# A nanobody against a Pedobacter alpha/beta hydrolase

Target, an alpha/beta hydrolase from Pedobacter (possibly one domain of it): MKAFYYDIEPYKIEASGMSLTVLPMEDGTYRVCHFGNVVADLYPEITAAGIYWNGFGQLPLWFAEEIGQQIYACEI

Starting nanobody, numbered sequentially like the target: QVQLVESGGGLVQAGGSLRLSCAASGFTGNNLRMAWYRQAPGKEREWVAAIRSIDGRTKYADSVKGRFTISRDNAKNTVYLQMNSLKPEDTAVYYCYVRQLGAYWGQGTQVTVSA

Structure prediction before any mutation:
Amino acid sequence: MKAFYYDIEPYKIEASGMSLTVLPMEDGTYRVCHFGNVVADLYPEITAAGIYWNGFGQLPLWFAEEIGQQIYACEI
Amino acid sequence: QVQLVESGGGLVQAGGSLRLSCAASGFTGNNLRMAWYRQAPGKEREWVAAIRSIDGRTKYADSVKGRFTISRDNAKNTVYLQMNSLKPEDTAVYYCYVRQLGAYWGQGTQVTVSA
């Protein structure tokens, strides 16, 4: 398991009333945690039609999309 | 489309200096997380220094603190790495790394420090 990279700090987001921690990974994925437990490793697919968030695992698509919108807001 | 253009590598004597540049284009807005990594022969790639474009905060690996300075030209979306007091141990391919909705790597520029 790789250690955290010192050049990128985790950040907090709010989605559906939950406080989540987002850890940007060196490979471009976003590890999403709730109370220290990994709930998804999301990654964006940027297309002409928009940004699609993949890697949501067992999360409902609507929740992954909400999380993705919060990541976008932090990253732009 | 995103492009990273690196320059400034070369051969230098120990104790010398080099300045690396990385011009970033194709990104949205000005909130970029920019960094330098390096990879020496036979070793894993390692983080060297980072700068957060929105507020200019900098961080350095312990091995380069006091010798290297990362900086940014907001008008050009260009990040620099000023490398002073170079040692043979600094010999590596240096990579520009940019984050915004994913991760992007430059092609690398060779830095060689001879005794």

All structures and changes in binding described here were predicted by computation, and none was checked experimentally.

## CDR3 and the surface around target Tyr30

The first mutant combined Ala35Ser, Arg57Gly, Leu101Tyr and Gly102Asn, and computed binding fell sharply. No reliable pose emerged. In the starting nanobody, Leu101 lay against target Trp53, Tyr72, Glu75 and Ile76, the Leu101 and Gly102 backbones hydrogen-bonded to target Tyr30, and Arg57 paired with target Glu9. Larger CDR3 side chains may have crowded this fit, but no single substitution could be blamed.

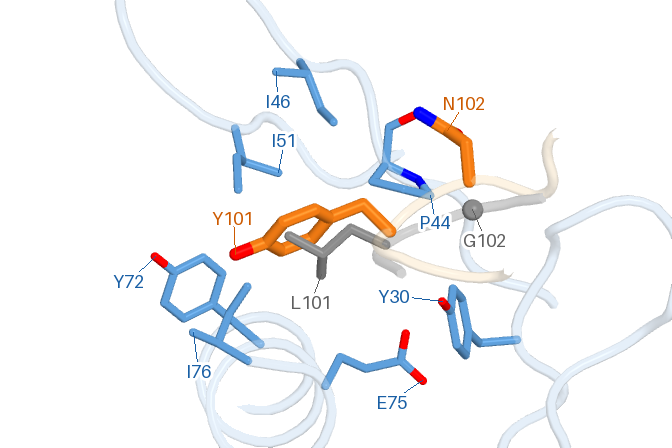
Leu101Tyr and Gly102Asn laid onto the earlier pose near target Tyr30, Tyr72 and Glu75, with old side chains gray, new ones orange and target residues blue. Here and below, any dashes link polar atoms that lie close in one sampled model; only those that persist from model to model count as bonds in the text.

Leu101Arg alone also gave a large predicted loss and could not be placed with confidence. Leucine's aromatic and aliphatic partners probably suited a long, charged side chain poorly, even with target Glu75 nearby.

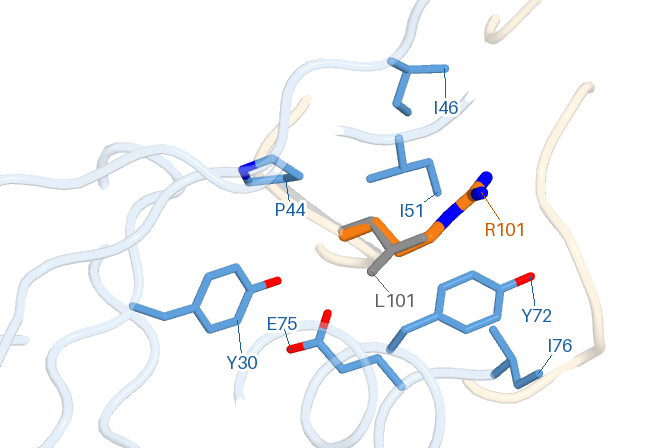
Leu101Arg among target Tyr30, Ile46, Tyr72 and Glu75.

Lys59Asn with Ala103Ser was predicted to impair binding. Ser103 added hydrogen bonds to the backbone of target Met25, Glu26 and Gly28, which alanine had hardly reached, and Arg99 paired with target Glu75. However, CDR2 lost the salt bridge from Lys59 to target Glu9, and Tyr97 lost its bond to the target Glu26 backbone. These losses apparently outweighed the additions.

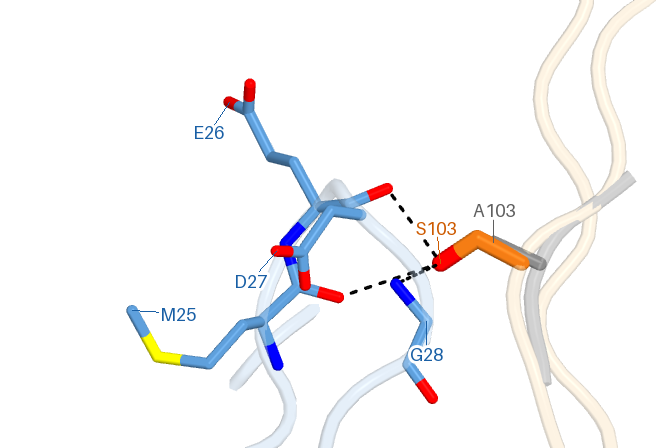
Ala103Ser beside target Met25, Glu26, Asp27 and Gly28.

Predicted affinity was far lower for Thr28Pro, Ser53Thr, Arg99Asp and Ala103Asp together, and the pose was uncertain. Thr28 had rested on target Ile76, while Arg99 had packed on target Ile8 and Pro24 and hydrogen-bonded to target Met25 and Tyr30. Bringing aspartates toward target Glu26 and Asp27 plausibly caused repulsion.

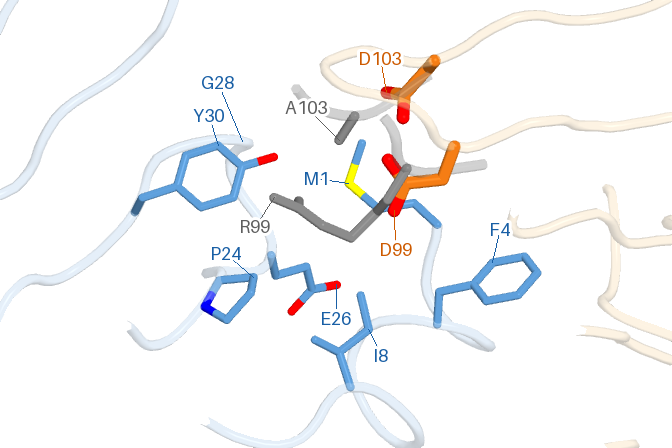
Arg99Asp and Ala103Asp near target Ile8, Pro24, Glu26 and Tyr30.

## Target Asp7 and Glu9, and the neighboring CDR3 site

With Ala50Arg, computed binding went up. Alanine had simply packed on target Asp7, whereas this CDR2 arginine formed salt bridges with both Asp7 and Glu9. Target Glu9 also gained contacts with Arg33 and Arg52 while losing Arg57. A long, positive side chain seemed well matched to these carboxylates, and this mutant became the current lead.

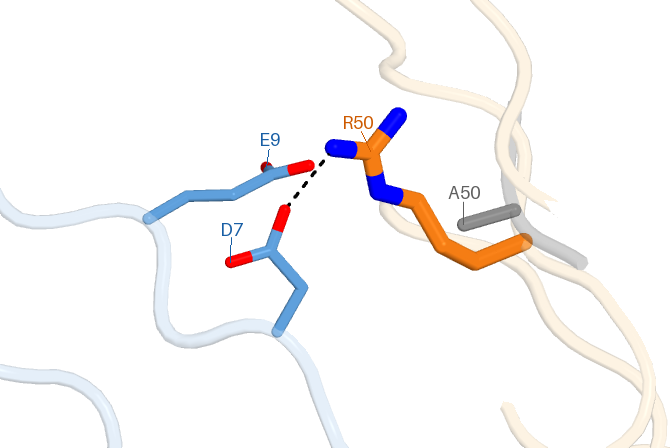
Ala50Arg with target Asp7 and Glu9.

Adding Thr28Phe, Asn31Arg, Leu101Asp and Gly102Trp produced a large predicted loss, with no dependable pose. Thr28 and Asn31 in CDR1 had both touched target Ile76. In CDR3, aspartate put a charge at leucine's hydrophobic site, and tryptophan added bulk where the backbone met target Tyr30. Any of these could have contributed.

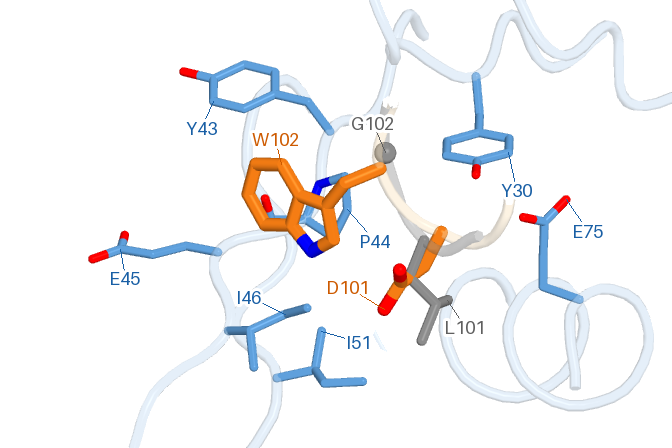
Leu101Asp and Gly102Trp laid onto the earlier pose near target Tyr30, Ile46 and Glu75.

Computed binding also dropped steeply with Arg33Phe, Tyr97Leu, Arg99Met and Leu101Asp. The complex could not be modelled confidently. Besides replacing Leu101 again, this set removed Arg33's salt bridges to target Glu9 and Glu75 and the side chains at 97 and 99 that had hydrogen-bonded to the target Met25–Glu26 backbone.

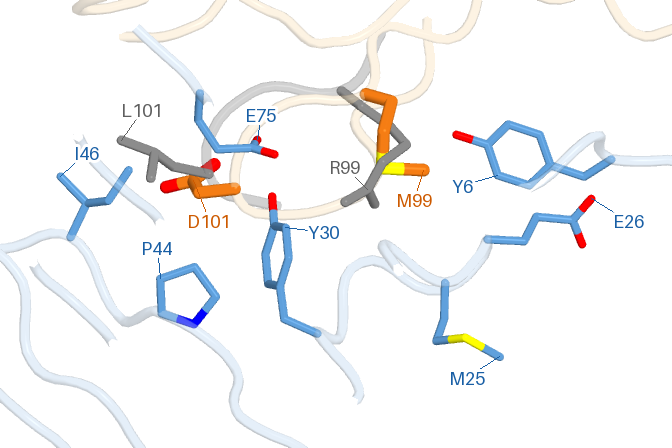
Leu101Asp and Arg99Met laid onto the earlier pose near target Met25, Tyr30 and Glu75.

The combination of Arg33Tyr, Ser53Thr, Asp55Asn and Ala103Ser was predicted to improve binding. Tyr33 in CDR1 gave up arginine's salt bridges but packed on and hydrogen-bonded to target Asp7, while Arg52 paired with target Glu9. The Ser103 hydroxyl could do what alanine's methyl could not, and the residue bonded to the backbone of target Glu26, Asp27 and Gly28. Positions 53 and 55 had no lasting contact before or after. The credit could not be divided, and all four were carried into the current lead.

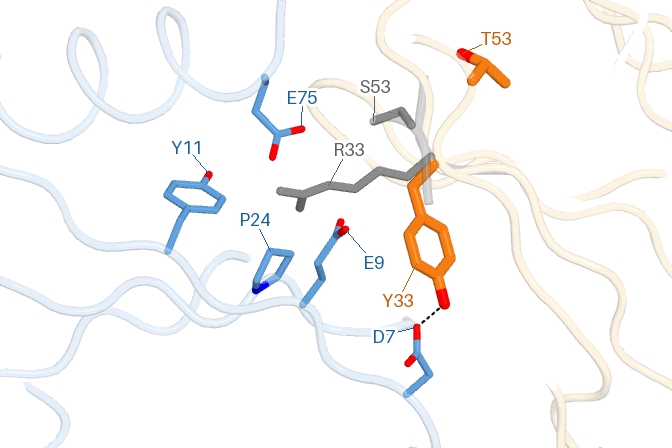
Arg33Tyr and Ser53Thr, shown with target Asp7, Glu9, Tyr11 and Glu75.

Lys59Asn with Arg99Asn sent computed binding far down and left the pose unresolved. In the current lead, Lys59 formed a salt bridge with target Asp7, and Arg99 packed on target Pro24. Removing two positive charges facing an acidic target may have been the cause.

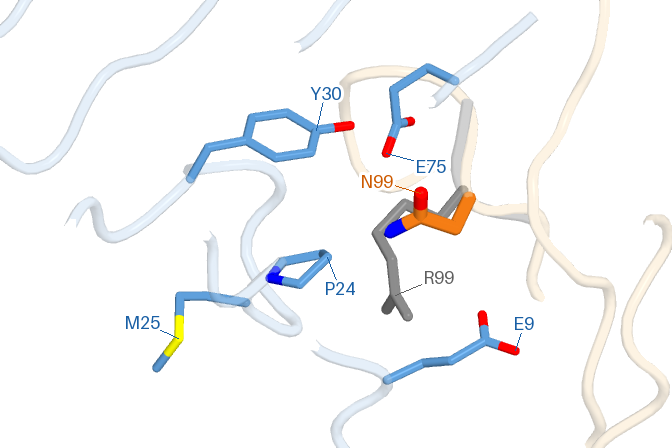
Arg99Asn laid onto the earlier pose near target Pro24, Met25 and Tyr30.

Lys59Asn by itself gave a predicted loss, though a smaller one. The shorter, neutral asparagine packed on target Tyr6 instead of pairing with Asp7. Target Asp7 also lost its bonds to Tyr33 and Arg50, and framework Tyr37 lost its hydrogen bond to target Glu26. The lysine therefore seemed to support a wider polar network.

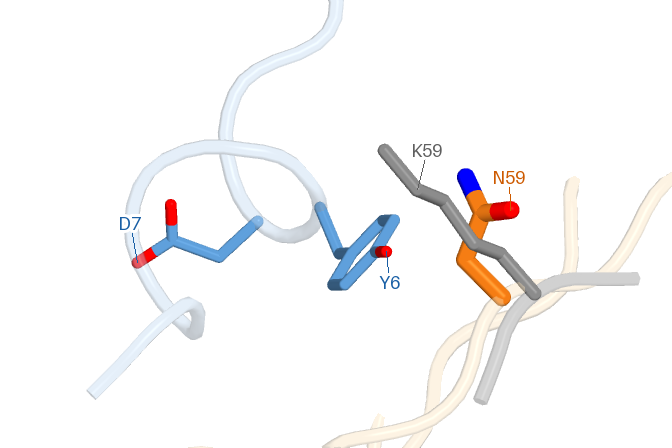
Lys59Asn beside target Tyr6 and Asp7.

For Tyr33Ser with Leu101Gly, predicted affinity was much lower. No trustworthy pose was found. Both substitutions stripped away packing surface, the tyrosine ring from target Asp7 and the leucine from target Trp53 and Tyr72.

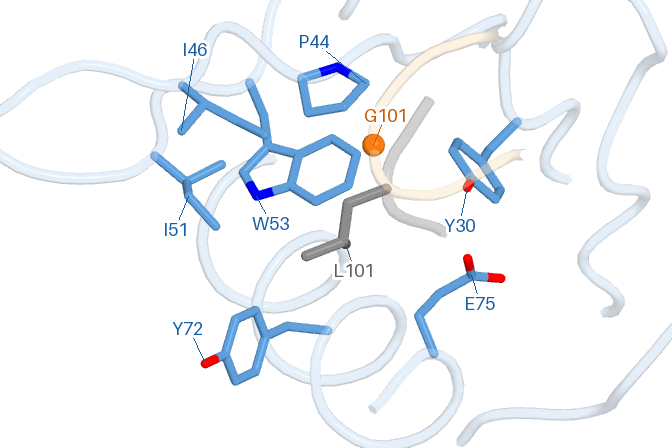
Leu101Gly laid onto the earlier pose near target Tyr30, Trp53 and Tyr72.

Thr28Pro with Lys59Asn was predicted to impair binding severely. Asn59 only brushed target Asp7, and Arg50 lost its salt bridge to target Glu9. Pro28 grazed target Ile46, Tyr72 and Ile76, where threonine no longer had a steady contact. Proline may have constrained CDR1, but the contacts did not clearly explain why this loss exceeded that of Lys59Asn alone.

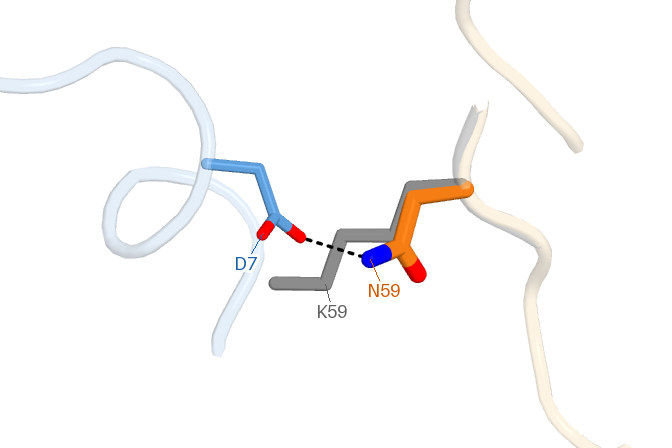
Lys59Asn beside target Asp7, with the old binder laid onto the new pose.

## The target Met25–Gly28 stretch and the rim at Ile76

A large predicted loss followed Tyr33Asn, Arg52Ala, Tyr97Met and Tyr104Thr. With no reliable pose, only the former contacts could be read: Tyr33 on target Asp7, Arg52 paired with target Glu9, Tyr97 on target Glu26, and Tyr104 skimming target Ile46. Support was probably weakened in several places at once.

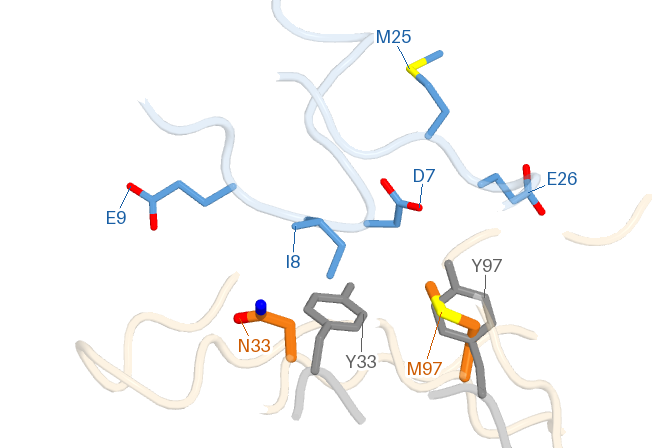
Tyr33Asn and Tyr97Met near target Asp7, Glu9 and Glu26.

Ser103Gly alone drove computed binding sharply down. Serine's hydrogen bonds to the target Glu26–Gly28 backbone gave way to a faint contact with Gly28, and Arg50 lost target Glu9. The hydroxyl likely fastened CDR3 to this turn, although glycine's flexibility could also have mattered.

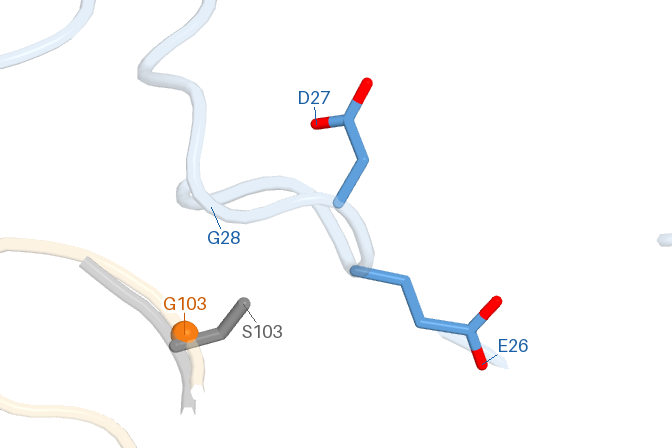
Ser103Gly beside target Glu26, Asp27 and Gly28.

Asn31Leu, Tyr97Phe, Gln100Phe and Gly102Leu together gave far lower predicted affinity and no convincing pose. Asn31 had bonded to the backbone of target Cys74 and Ile76, and Tyr97 to that of target Glu26, which leucine and phenylalanine side chains cannot do. Extra bulk at 100 and 102 may also have obstructed the approach to target Tyr30.

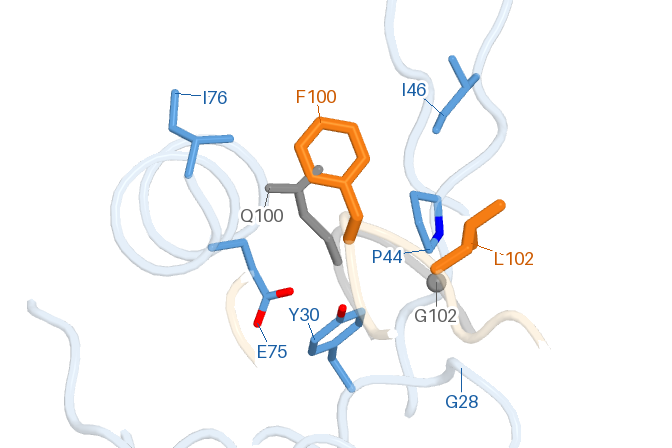
Gln100Phe and Gly102Leu laid onto the earlier pose near target Tyr30, Glu75 and Ile76.

Computed binding fell a long way with Tyr97Val and Tyr104Leu. Neither new residue kept a steady contact, and Arg50 lost its salt bridge to target Asp7. Tyr97 had both packed on and hydrogen-bonded to target Glu26, so it seemed the likelier cause than the peripheral Tyr104, though the two were not separated.

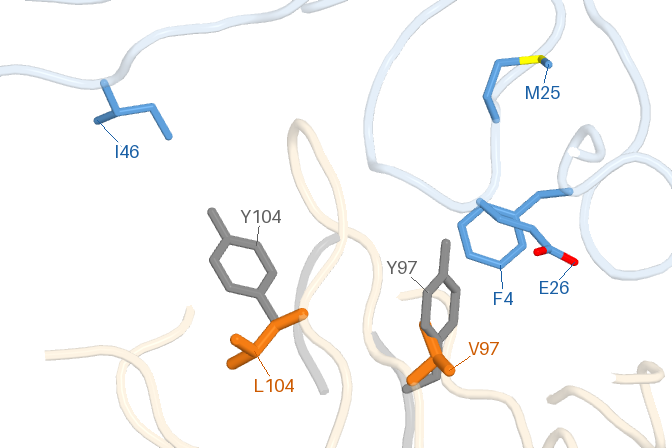
Tyr97Val and Tyr104Leu near target Phe4, Met25, Glu26 and Ile46.

Ile54Arg with Arg99Asn brought a predicted gain. Ile54 in CDR2 had made no lasting contact, but arginine reached the backbone of target Ile76. Asn99 traded packing on target Pro24 for packing on Ile8 and hydrogen bonds to Tyr30 and the Met25 backbone. Tyr33 shifted to target Ile8, and framework Trp47 to target Phe4. Arg99Asn had earlier accompanied a loss, so its value probably depended on context: here Lys59 remained and Arg54 replaced the lost charge. Both substitutions were kept.

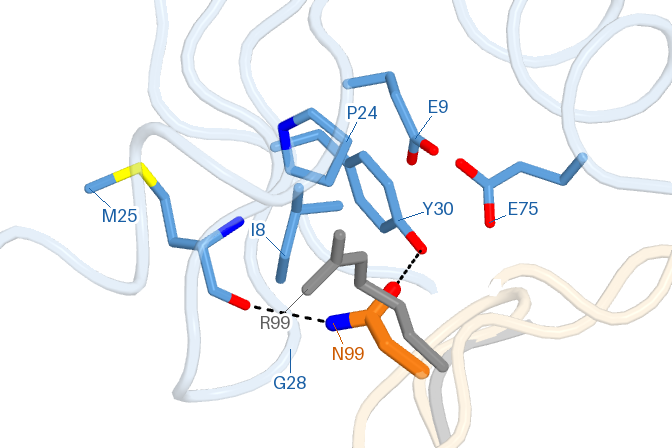
Arg99Asn among target Ile8, Pro24, Met25 and Tyr30.

## What this target wants

That mutant was the best overall, with a confidently modelled interface and far higher predicted affinity than the start. It carried Arg33Tyr, Ala50Arg, Ser53Thr, Ile54Arg, Asp55Asn, Arg99Asn and Ala103Ser.

Final nanobody: QVQLVESGGGLVQAGGSLRLSCAASGFTGNNLYMAWYRQAPGKEREWVARIRTRNGRTKYADSVKGRFTISRDNAKNTVYLQMNSLKPEDTAVYYCYVNQLGSYWGQGTQVTVSA

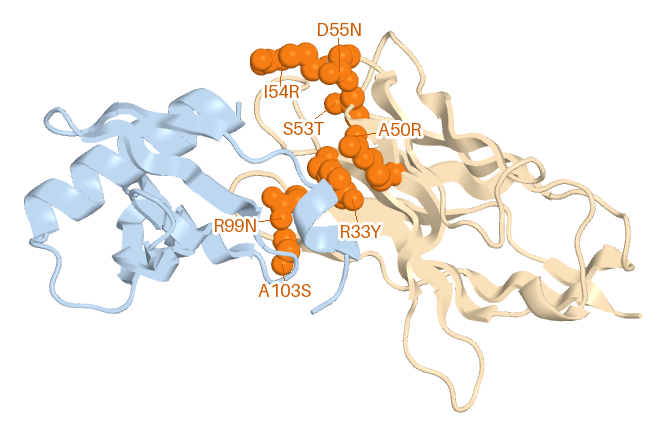
The whole final complex, with the target pale blue, the binder pale orange and side chains that differ from the start as orange spheres.

The predictions favor positive CDR2 side chains facing target Asp7 and Glu9. Single substitutions support Arg50 and Lys59, and Arg52 joins them in the model. In CDR3, they favor a hydrophobic leucine at 101 against target Trp53 and Tyr72, and a small hydrogen-bonding serine at 103 beside target Asp27.

With less direct evidence, they favor Gly102 at target Tyr30, Tyr37 and Tyr97 at target Glu26, Tyr33 at target Ile8, and a polar residue at 99 reaching target Met25 and Tyr30. Asn31 and Arg54 offer hydrogen bonds to the target's C-terminal backbone.

The predictions argue against charge at 101, glycine at 103 and asparagine at 59. Bulk at 102, loss of Tyr97 and aspartates in CDR3 also look best avoided, although those were only tried alongside other substitutions.